Student: The target is a pyridoxamine 5'-phosphate oxidase family protein from Actinomycetes: MEPIPEHPVLFGQPVPQGELLPWSWARERLDRARDFWIATTRPDGSPHTRPVWGVWLDGGFWFSTGSSAARNLAGNPEISVHPAAADEVVVVEGAASVDVSAEAVAAYNAKYSWTFEPDGDGVRDGDGTVGAAFLVRPRVVFGWDADLRAPTRWPFFVA

The starting minibinder is: MDDDDDGGFLDSNQKAIKLYNKLLRKAKAAGASDAEITDEVHAAISEVVKEAMRDDDLERAILQ

Computed backbone of the complex, before any changes:
């Protein structure tokens, strides 16, 4: 079921006059983007960001990392994900959980022409490196079009 | 203090992303438009990236 777009609060004010972007606008950009940034919280509360490759699925954003980001997520599953582009912006906020599925691995390999194989709670690639795999279930997504004419939020569920 | 490079683990994802984007930039510098970067071109770039993941000389040549 597609999320219903809503007006965000920007610069302390609602933007009630603009059009809203359909979810398909955000979905297309999540599908098209190759590089993403993730933001996680270190054990001491400080922020950490890094690039990842990943794929958007019906259940959310799927990626793998063996870095300190994986340790951060074990302690605090909250995560922000966005494509690298800054002119057309899509920001996903949600929670990550360990998830290794054949569907996710196949989608990732198709998108990147890559060679991940499931291995425990993560994946292995062609050089034998293994990283934990995560599915980010979105809580809300924000979108900003290049001209800032239709800033939009898409809530998926409310805590 | 671990404002480290987050590469304390050998992070093949960062290496792959770096190599891929360098090759893509080279293709665009040679005149490829976004429309010309087809699925076949992406797959070809990925094959070179996968080879360079195992070949330090190729990696250095790409990043030069």
């Amino acid at each position: 079921m597609e999320p219903i777009p809503e007006h965000p609060v920007l610069f302390g004010q609602p933007v009630p006059q603009g059009e809203l972007l359909p979810w398909s606008w955000a979905r297309e950009r999540l599908d098209r983007a190759r590089d993403f940034w993730i933001a996680t919280t270190r054990p001491d509360g400080s922020p950490h960001t890094r690039p990842v490759w990943g794929v958007w699925l019906d259940g959310g954003f799927w990626f793998s990392t063996g870095s300190s980001a994986a340790r951060n997520l074990a302690g605090n599953p909250e995560i922000s994900v966005h494509p690298a582009a800054a002119d057309e912006v899509v920001v996903v906020e949600g929670a990550a959980s360990v998830d290794v599925s054949a569907e996710a691995v196949a989608a990732y390999n198709a998108k990147y022409s890559w060679t991940f194989e499931p291995d425990g709670d993560g994946v292995r690639d062609g050089d034998g490196t293994v990283g934990a795999a995560f599915l980010v279930r979105p809580r809300v997504v924000f979108g900003w079009d290049a001209d800032l004419r239709a800033p939009t939020r898409w809530p998926f569920f409310v805590a | 203090m671990d404002d480290d490079d987050d590469g304390g683990f050998l992070d093949s994802n960062q290496k792959a992303i770096k190599l891929y984007n360098k090759l893509l930039r080279k293709a665009k510098a040679a005149g490829a438009s976004d429309a010309e970067i087809t699925d076949e071109v992406h797959a070809a770039i990925s094959e070179v990236v996968k080879e360079a993941m195992r070949d330090d000389d190729l990696e250095r040549a790409i990043l030069q």

Tutor: Every structure and binding outcome here is a computational prediction, not an assay result.

Student: In the binder, Asp3 grazes target Arg42, Leu10 has no steady contact, and Asn21 hydrogen-bonds to target Asp35. What does Asp3Trp/Leu10His/Asn21Arg do to binding?

Tutor: Predicted binding falls sharply. No reliable pose emerges, so the contacts cannot say which substitution is responsible. The starting design remains the running best.

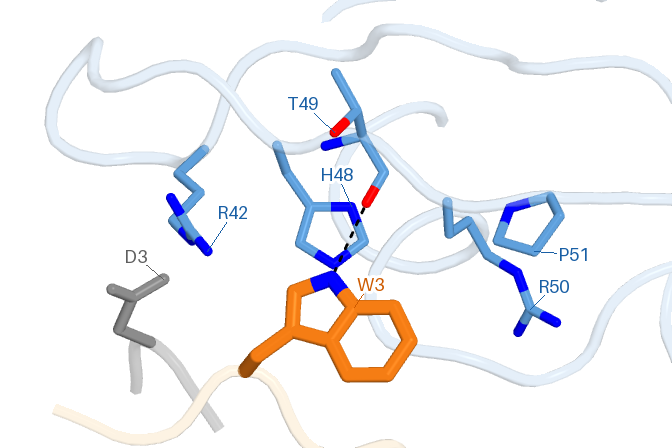
Asp3Trp near target Arg42, His48 and Arg50, with the old side chain gray, the new one orange and target residues blue. These views use one predicted model apiece and draw its polar contacts as dashes; the description keeps to bonds found in a majority of the models.

Student: In the binder's first helix, Asn13 hydrogen-bonds to the backbone of target Ser64, and Gln14 rests against target Arg50. Is Asn13Gln/Gln14Glu worth synthesizing for tighter binding?

Tutor: Likely yes: it is predicted to bind better and becomes the running best. Gln13 keeps that bond and also reaches the backbone of target Trp53, while Glu14 forms a salt bridge with target Arg50. Longer reach and complementary charge may both help.

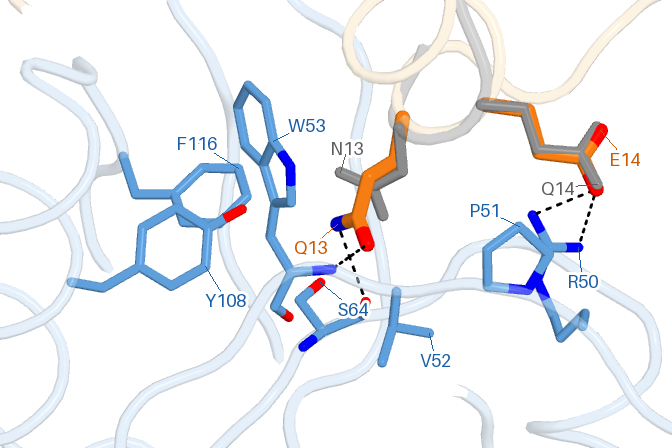
Asn13Gln/Gln14Glu with target Arg50, Trp53 and Ser64.

Student: Binder Asp11, in the opening loop, pairs with target Arg50 and hydrogen-bonds to the backbone of Gly66 and Ser67. Does Asp11Ser improve or worsen binding?

Tutor: It improves predicted binding and is carried forward. Ser11 simply sits against target Gly66, while binder Gln13 gains hydrogen bonds to target Ser64 and the Val130 backbone. With binder Glu14 already engaging that arginine, a small neutral residue may let the helix settle better, despite some lost packing nearby.

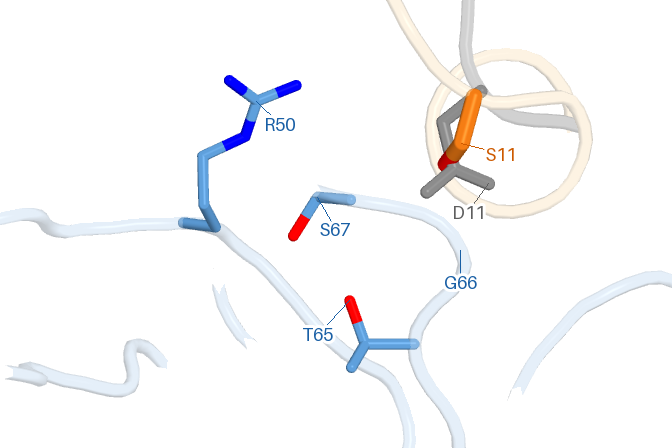
Asp11Ser with target Arg50, Gly66 and Ser67.

Student: Binder Leu10 now brushes target Arg50, and Ala16 lies against target Trp114. How does Leu10Ile/Ala16Tyr affect binding?

Tutor: Predicted binding is greatly reduced, with no dependable pose. Tyrosine may be too large for the alanine's place beside the tryptophan, though it is not tried alone.

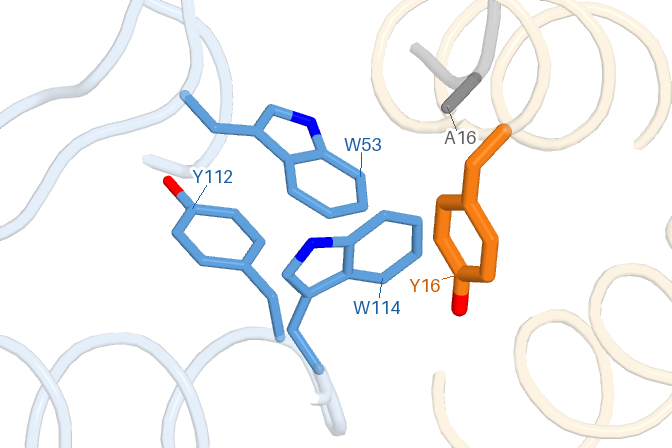
Ala16Tyr with target Trp53, Tyr112 and Trp114.

Student: Binder Glu14 pairs with target Arg50 and touches Pro51. In the second helix, His42 skims target Arg34, and Arg54 skims target Thr115 and Asp125. Is Glu14Met/His42Tyr/Arg54Met worth making?

Tutor: No, it is expected to bind far worse, and its placement is uncertain. Methionine cannot supply Glu14's salt bridge, which is one possible cause.

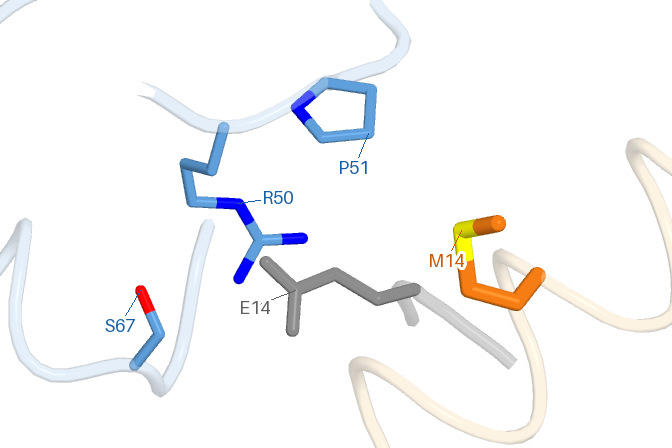
Glu14Met with target Arg50, Pro51 and Ser67.

Student: Does Glu14Tyr/Ala43Val/Lys50Arg help or hurt? Besides Glu14, it replaces binder Ala43, at the edge of target Ser113, and Lys50, which hydrogen-bonds to that serine's backbone and lies on target Trp114.

Tutor: It hurts predicted binding badly, leaving no credible pose. The acid at 14 is gone again, and arginine's broader tip may fit poorly at 50.

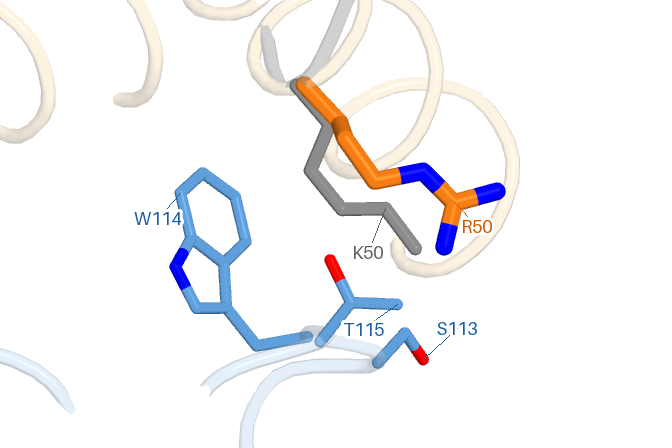
Lys50Arg, overlaid on the earlier pose, with target Ser113, Trp114 and Thr115.

Student: Binder Asp4 only grazes target Arg71. What follows from Asp4Glu/Glu14Tyr/Arg54Glu, which also removes Glu14's salt bridge and Arg54's faint contacts?

Tutor: Much weaker predicted binding, without a settled pose. Glu14 is the only firmly engaged residue replaced, making its loss a suspect, though Glu54 might also repel target Asp125.

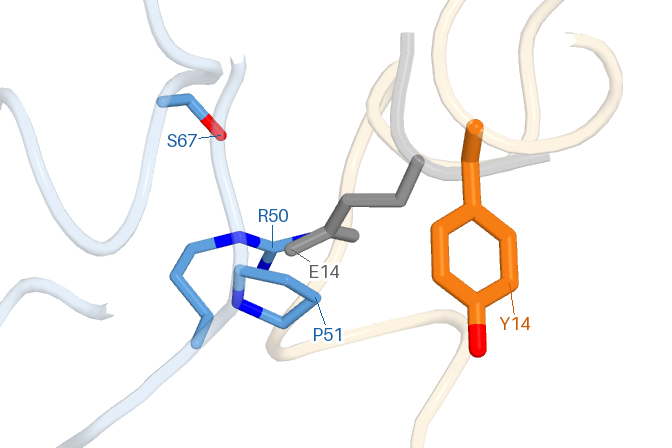
Glu14Tyr with target Arg50, Pro51 and Ser67.

Student: Binder Ile17 nestles against target Val52 and Trp53. Is Asp4Asn/Ile17Gln/Lys50Tyr worth synthesizing, with Asp4 near target Arg71 and Lys50 on target Ser113 and Trp114?

Tutor: No, it is modelled as far worse, with no trustworthy pose. A polar amide probably suits Ile17's hydrophobic patch poorly, but the other substitutions could contribute.

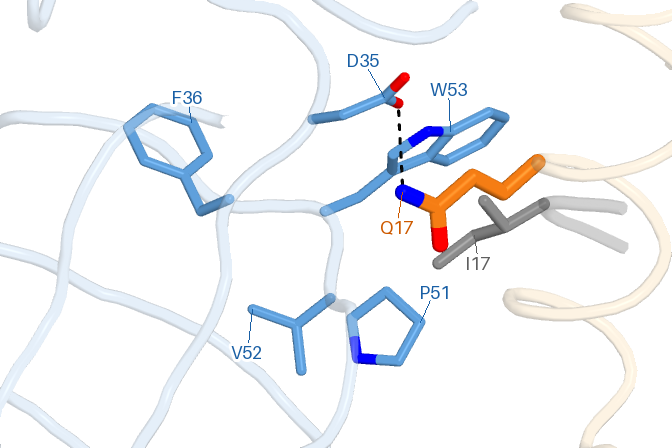
Ile17Gln with target Pro51, Val52 and Trp53.

Student: The backbone of binder Phe9 hydrogen-bonds to target Arg50, Ser11 sits on target Gly66, and His42 skims target Arg34. Is Phe9Glu/Ser11Lys/His42Trp better or worse?

Tutor: Far worse in the prediction, which finds no convincing pose. A long, positive side chain at 11 may be unwelcome near target Arg50, though nothing isolates that effect.

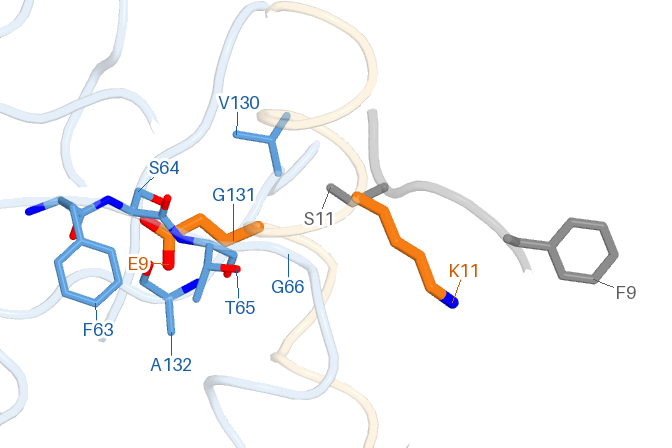
Phe9Glu/Ser11Lys, overlaid on the earlier pose, with target Ser64, Thr65, Gly66 and Val130.

Student: Binder Lys18 has no steady contact. Ser46 hydrogen-bonds to the backbone of target Tyr112 and touches Ser113 and Trp114, while binder Met53 lies on target Trp114 and Val130. What does Lys18Val/Ser46Ile/Met53Leu do?

Tutor: It enhances predicted binding and becomes the running best. Ile46 gives up the hydrogen bond but packs against target Trp53, Ser113 and Trp114. Leu53 keeps only target Trp114, and Val18 stays clear. Binder Ala16 and Ile17 regain target Trp53 and Pro51, respectively. Hydrophobic packing against the tryptophans is a plausible reason, though the credit cannot be divided.

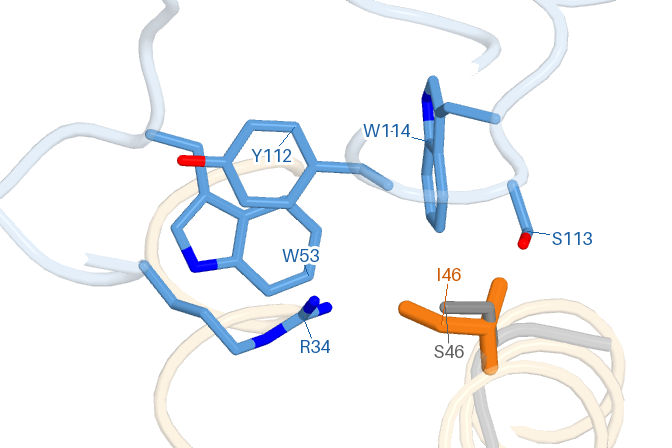
Ser46Ile with target Trp53, Tyr112, Ser113 and Trp114.

Student: Binder Ser12, in the first helix, currently has no steady partner. Is Ser12Lys worth making?

Tutor: Probably not; predicted binding looks about unchanged, so it is not kept. Lys12 forms salt bridges with target Asp125 and Asp127 and touches Thr129, but binder Val49 and Leu53 lose target Trp114. The gains and losses may cancel.

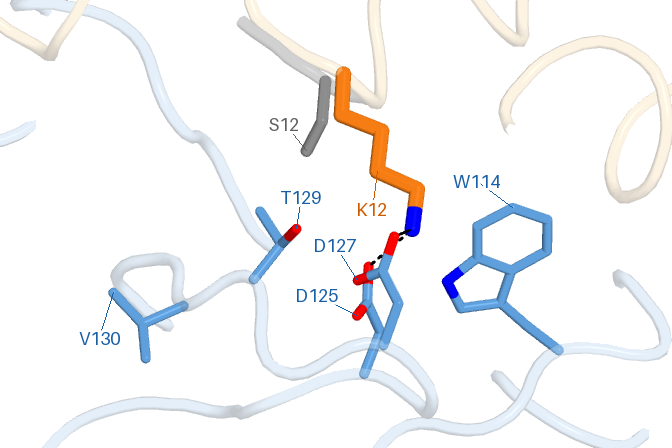
Ser12Lys with target Asp125, Asp127 and Thr129.

Student: Binder Asp6 hydrogen-bonds to target His48 and Ser68. Does Asp6Leu improve or worsen binding?

Tutor: It worsens predicted binding. Leu6 offers only a backbone hydrogen bond to target Arg50, and binder Phe9 loses its own. This polar patch seems to prefer a side chain that accepts hydrogen bonds.

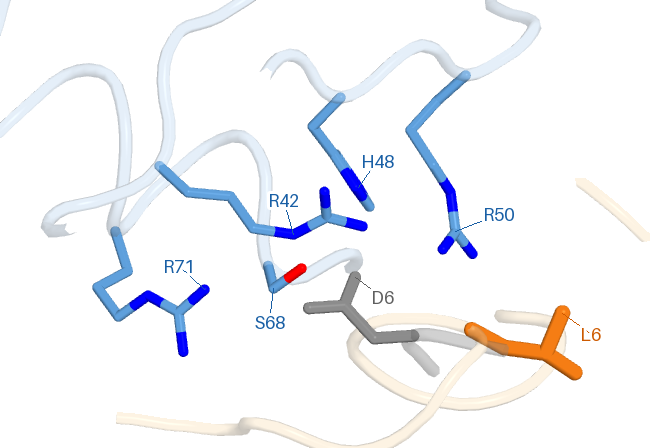
Asp6Leu with target His48, Arg50 and Ser68.

Student: How about Asp6Phe/Ser11Asp/Glu14Gln? It replaces that same aspartate, the serine on target Gly66 and the glutamate paired with target Arg50.

Tutor: Predicted binding is reduced, and the pose shifts. Phe6 hardly reaches target His48, and Gln14 keeps only target Pro51. Asp11 takes over the salt bridge and binder Asp3 finds target Arg71, but these apparently do not compensate.

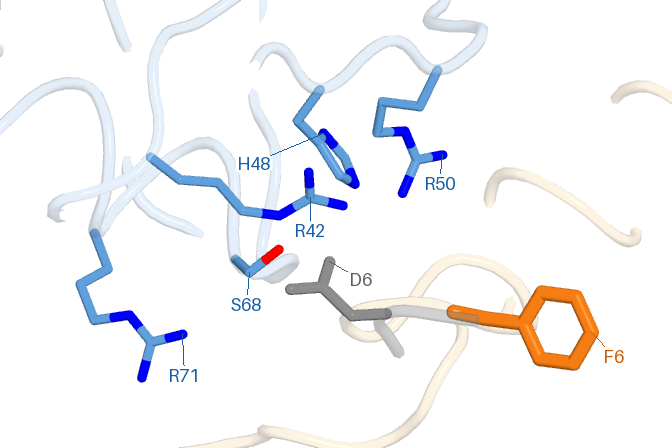
Asp6Phe with target His48, Arg50, Ser68 and Arg71.

Student: Binder Asp5 brushes target Ser68, Glu14 pairs with target Arg50, and Ile17 covers target Pro51, Val52 and Trp53. Should I synthesize Asp5Gly/Glu14Ala/Ile17Asp?

Tutor: No, it is expected to bind far worse, and no reliable pose appears. Removing a salt bridge while putting charge on a hydrophobic patch is probably costly.

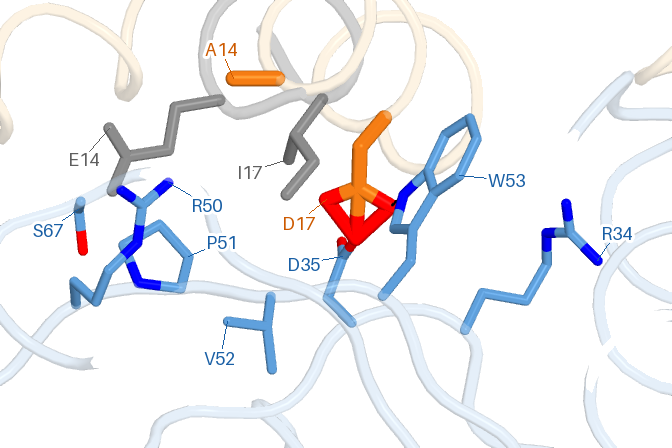
Glu14Ala/Ile17Asp with target Arg50, Pro51, Val52 and Trp53.

Student: Does Asp5Ser/Asn21Tyr/Ile46Leu help or hurt? Binder Asp5 is near target Ser68, Asn21 bonds to target Asp35, and Ile46 meets target Trp53, Ser113 and Trp114.

Tutor: It greatly worsens predicted binding. Ser5 stays marginal, and Tyr21 still bonds to target Asp35. Leu46 touches target Trp53 and Tyr112 but loses Ser113 and Trp114, and binder Tyr20 stops packing against target Arg34. Side-chain shape may matter, though these changes do not clearly explain so large a drop.

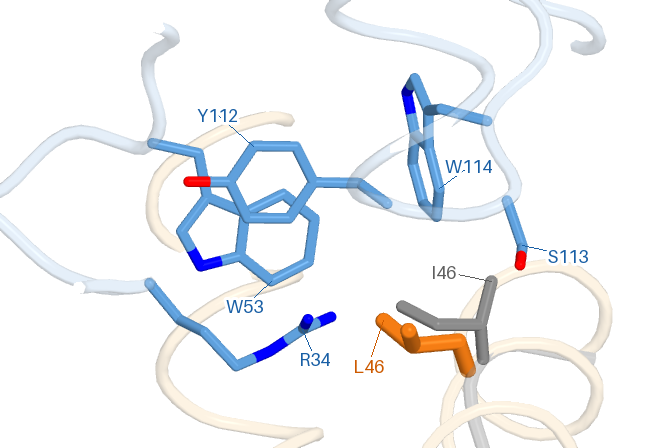
Ile46Leu with target Trp53, Tyr112, Ser113 and Trp114.

Student: Binder Ser12, Lys22 and Ala32 all lack steady target contacts. What is the effect of Ser12Lys/Lys22Arg/Ala32Met?

Tutor: Predicted binding is enhanced, making this the running best. Lys12 again engages target Asp125, Asp127 and Thr129, while Arg22 and Met32 find no partner. Since Ser12Lys alone looks neutral, the contacts leave the gain unexplained; an indirect effect on the binder's helices is possible.

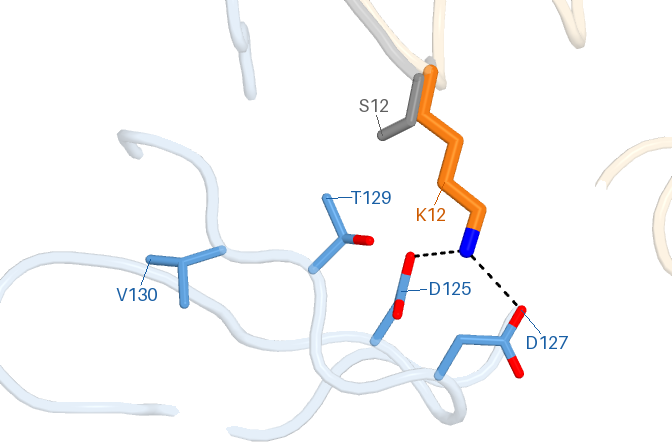
Ser12Lys with target Asp125, Asp127, Thr129 and Val130.

Student: Binder Leu10 grazes target Arg50, and Ile17 covers target Pro51, Val52 and Trp53. Is Leu10Ala/Ile17Leu worth making?

Tutor: No, it is predicted to bind worse. Ala10 touches target Ser67, and Leu17 keeps the isoleucine's partners and adds target Asp35. However, binder Asp4 and Phe9 lose their bonds to target Arg50, so a rearranged loop may be the cost.

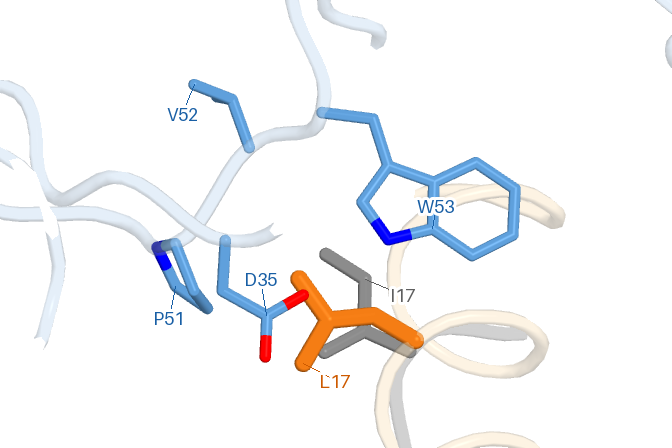
Ile17Leu with target Asp35, Pro51, Val52 and Trp53.

Student: Binder Asn21 hydrogen-bonds to target Asp35, and Arg54 just reaches target Asp127. Does Asn21Lys/Arg54Asn improve or worsen binding?

Tutor: It worsens predicted binding, even though Lys21 forms a salt bridge with target Asp35 and Asn54 hydrogen-bonds to target Asp127. The contacts do not account for the decline.

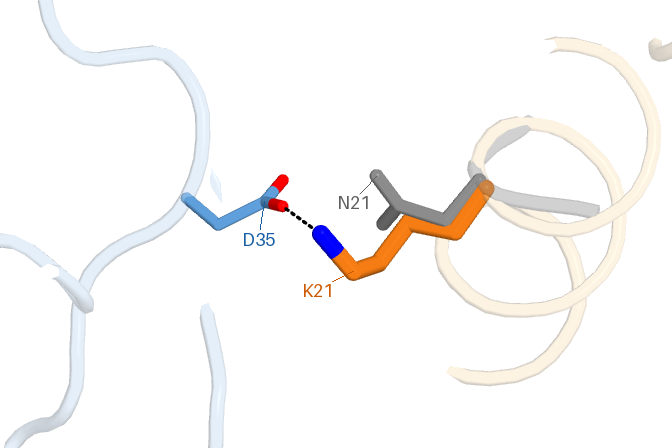
Asn21Lys with target Asp35.

Student: Which design is best overall?

Tutor: The one combining Asp11Ser/Ser12Lys/Asn13Gln/Gln14Glu/Lys18Val/Lys22Arg/Ala32Met/Ser46Ile/Met53Leu. It has a confidently modelled interface and is predicted to bind far better than the start. Its sequence is: MDDDDDGGFLSKQEKAIVLYNRLLRKAKAAGMSDAEITDEVHAAIIEVVKEALRDDDLERAILQ

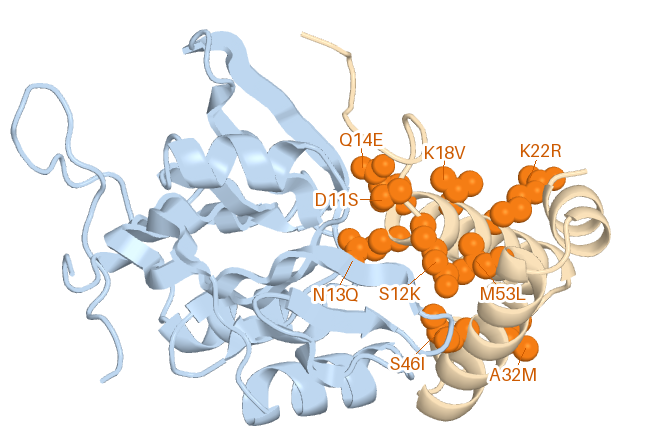
The final complex, with the target pale blue, the binder pale orange and side chains that differ from the start as orange spheres.

Student: What does this target want from a binder?

Tutor: The predictions favor a hydrophobic center with polar contacts around it. Binder Ala16, Ile17, Tyr20 and Ile46 gather around target Trp53, while Ile46 and Lys50 cover target Trp114. That suggests a small residue at 16, isoleucine at 17 and 46, and lysine at 50.

Around them, the predictions favor an acid at binder 14 for target Arg50, glutamine at 13 to reach the target backbone, small neutral serine at 11, and asparagine at 21 for target Asp35. Binder Lys12 complements target Asp125 and Asp127 but brings no predicted gain alone. The opening loop suits acids: binder Asp4 and Asp5 end up paired with target Arg50 and Arg71, and replacing Asp6 with leucine costs predicted binding.

The modelling argues against hydrophobic residues at binder 6, bulk at 16, polarity at 17 and removing the acid at 14, although most of that evidence comes from combined substitutions. An added salt bridge is not enough by itself to make a better candidate.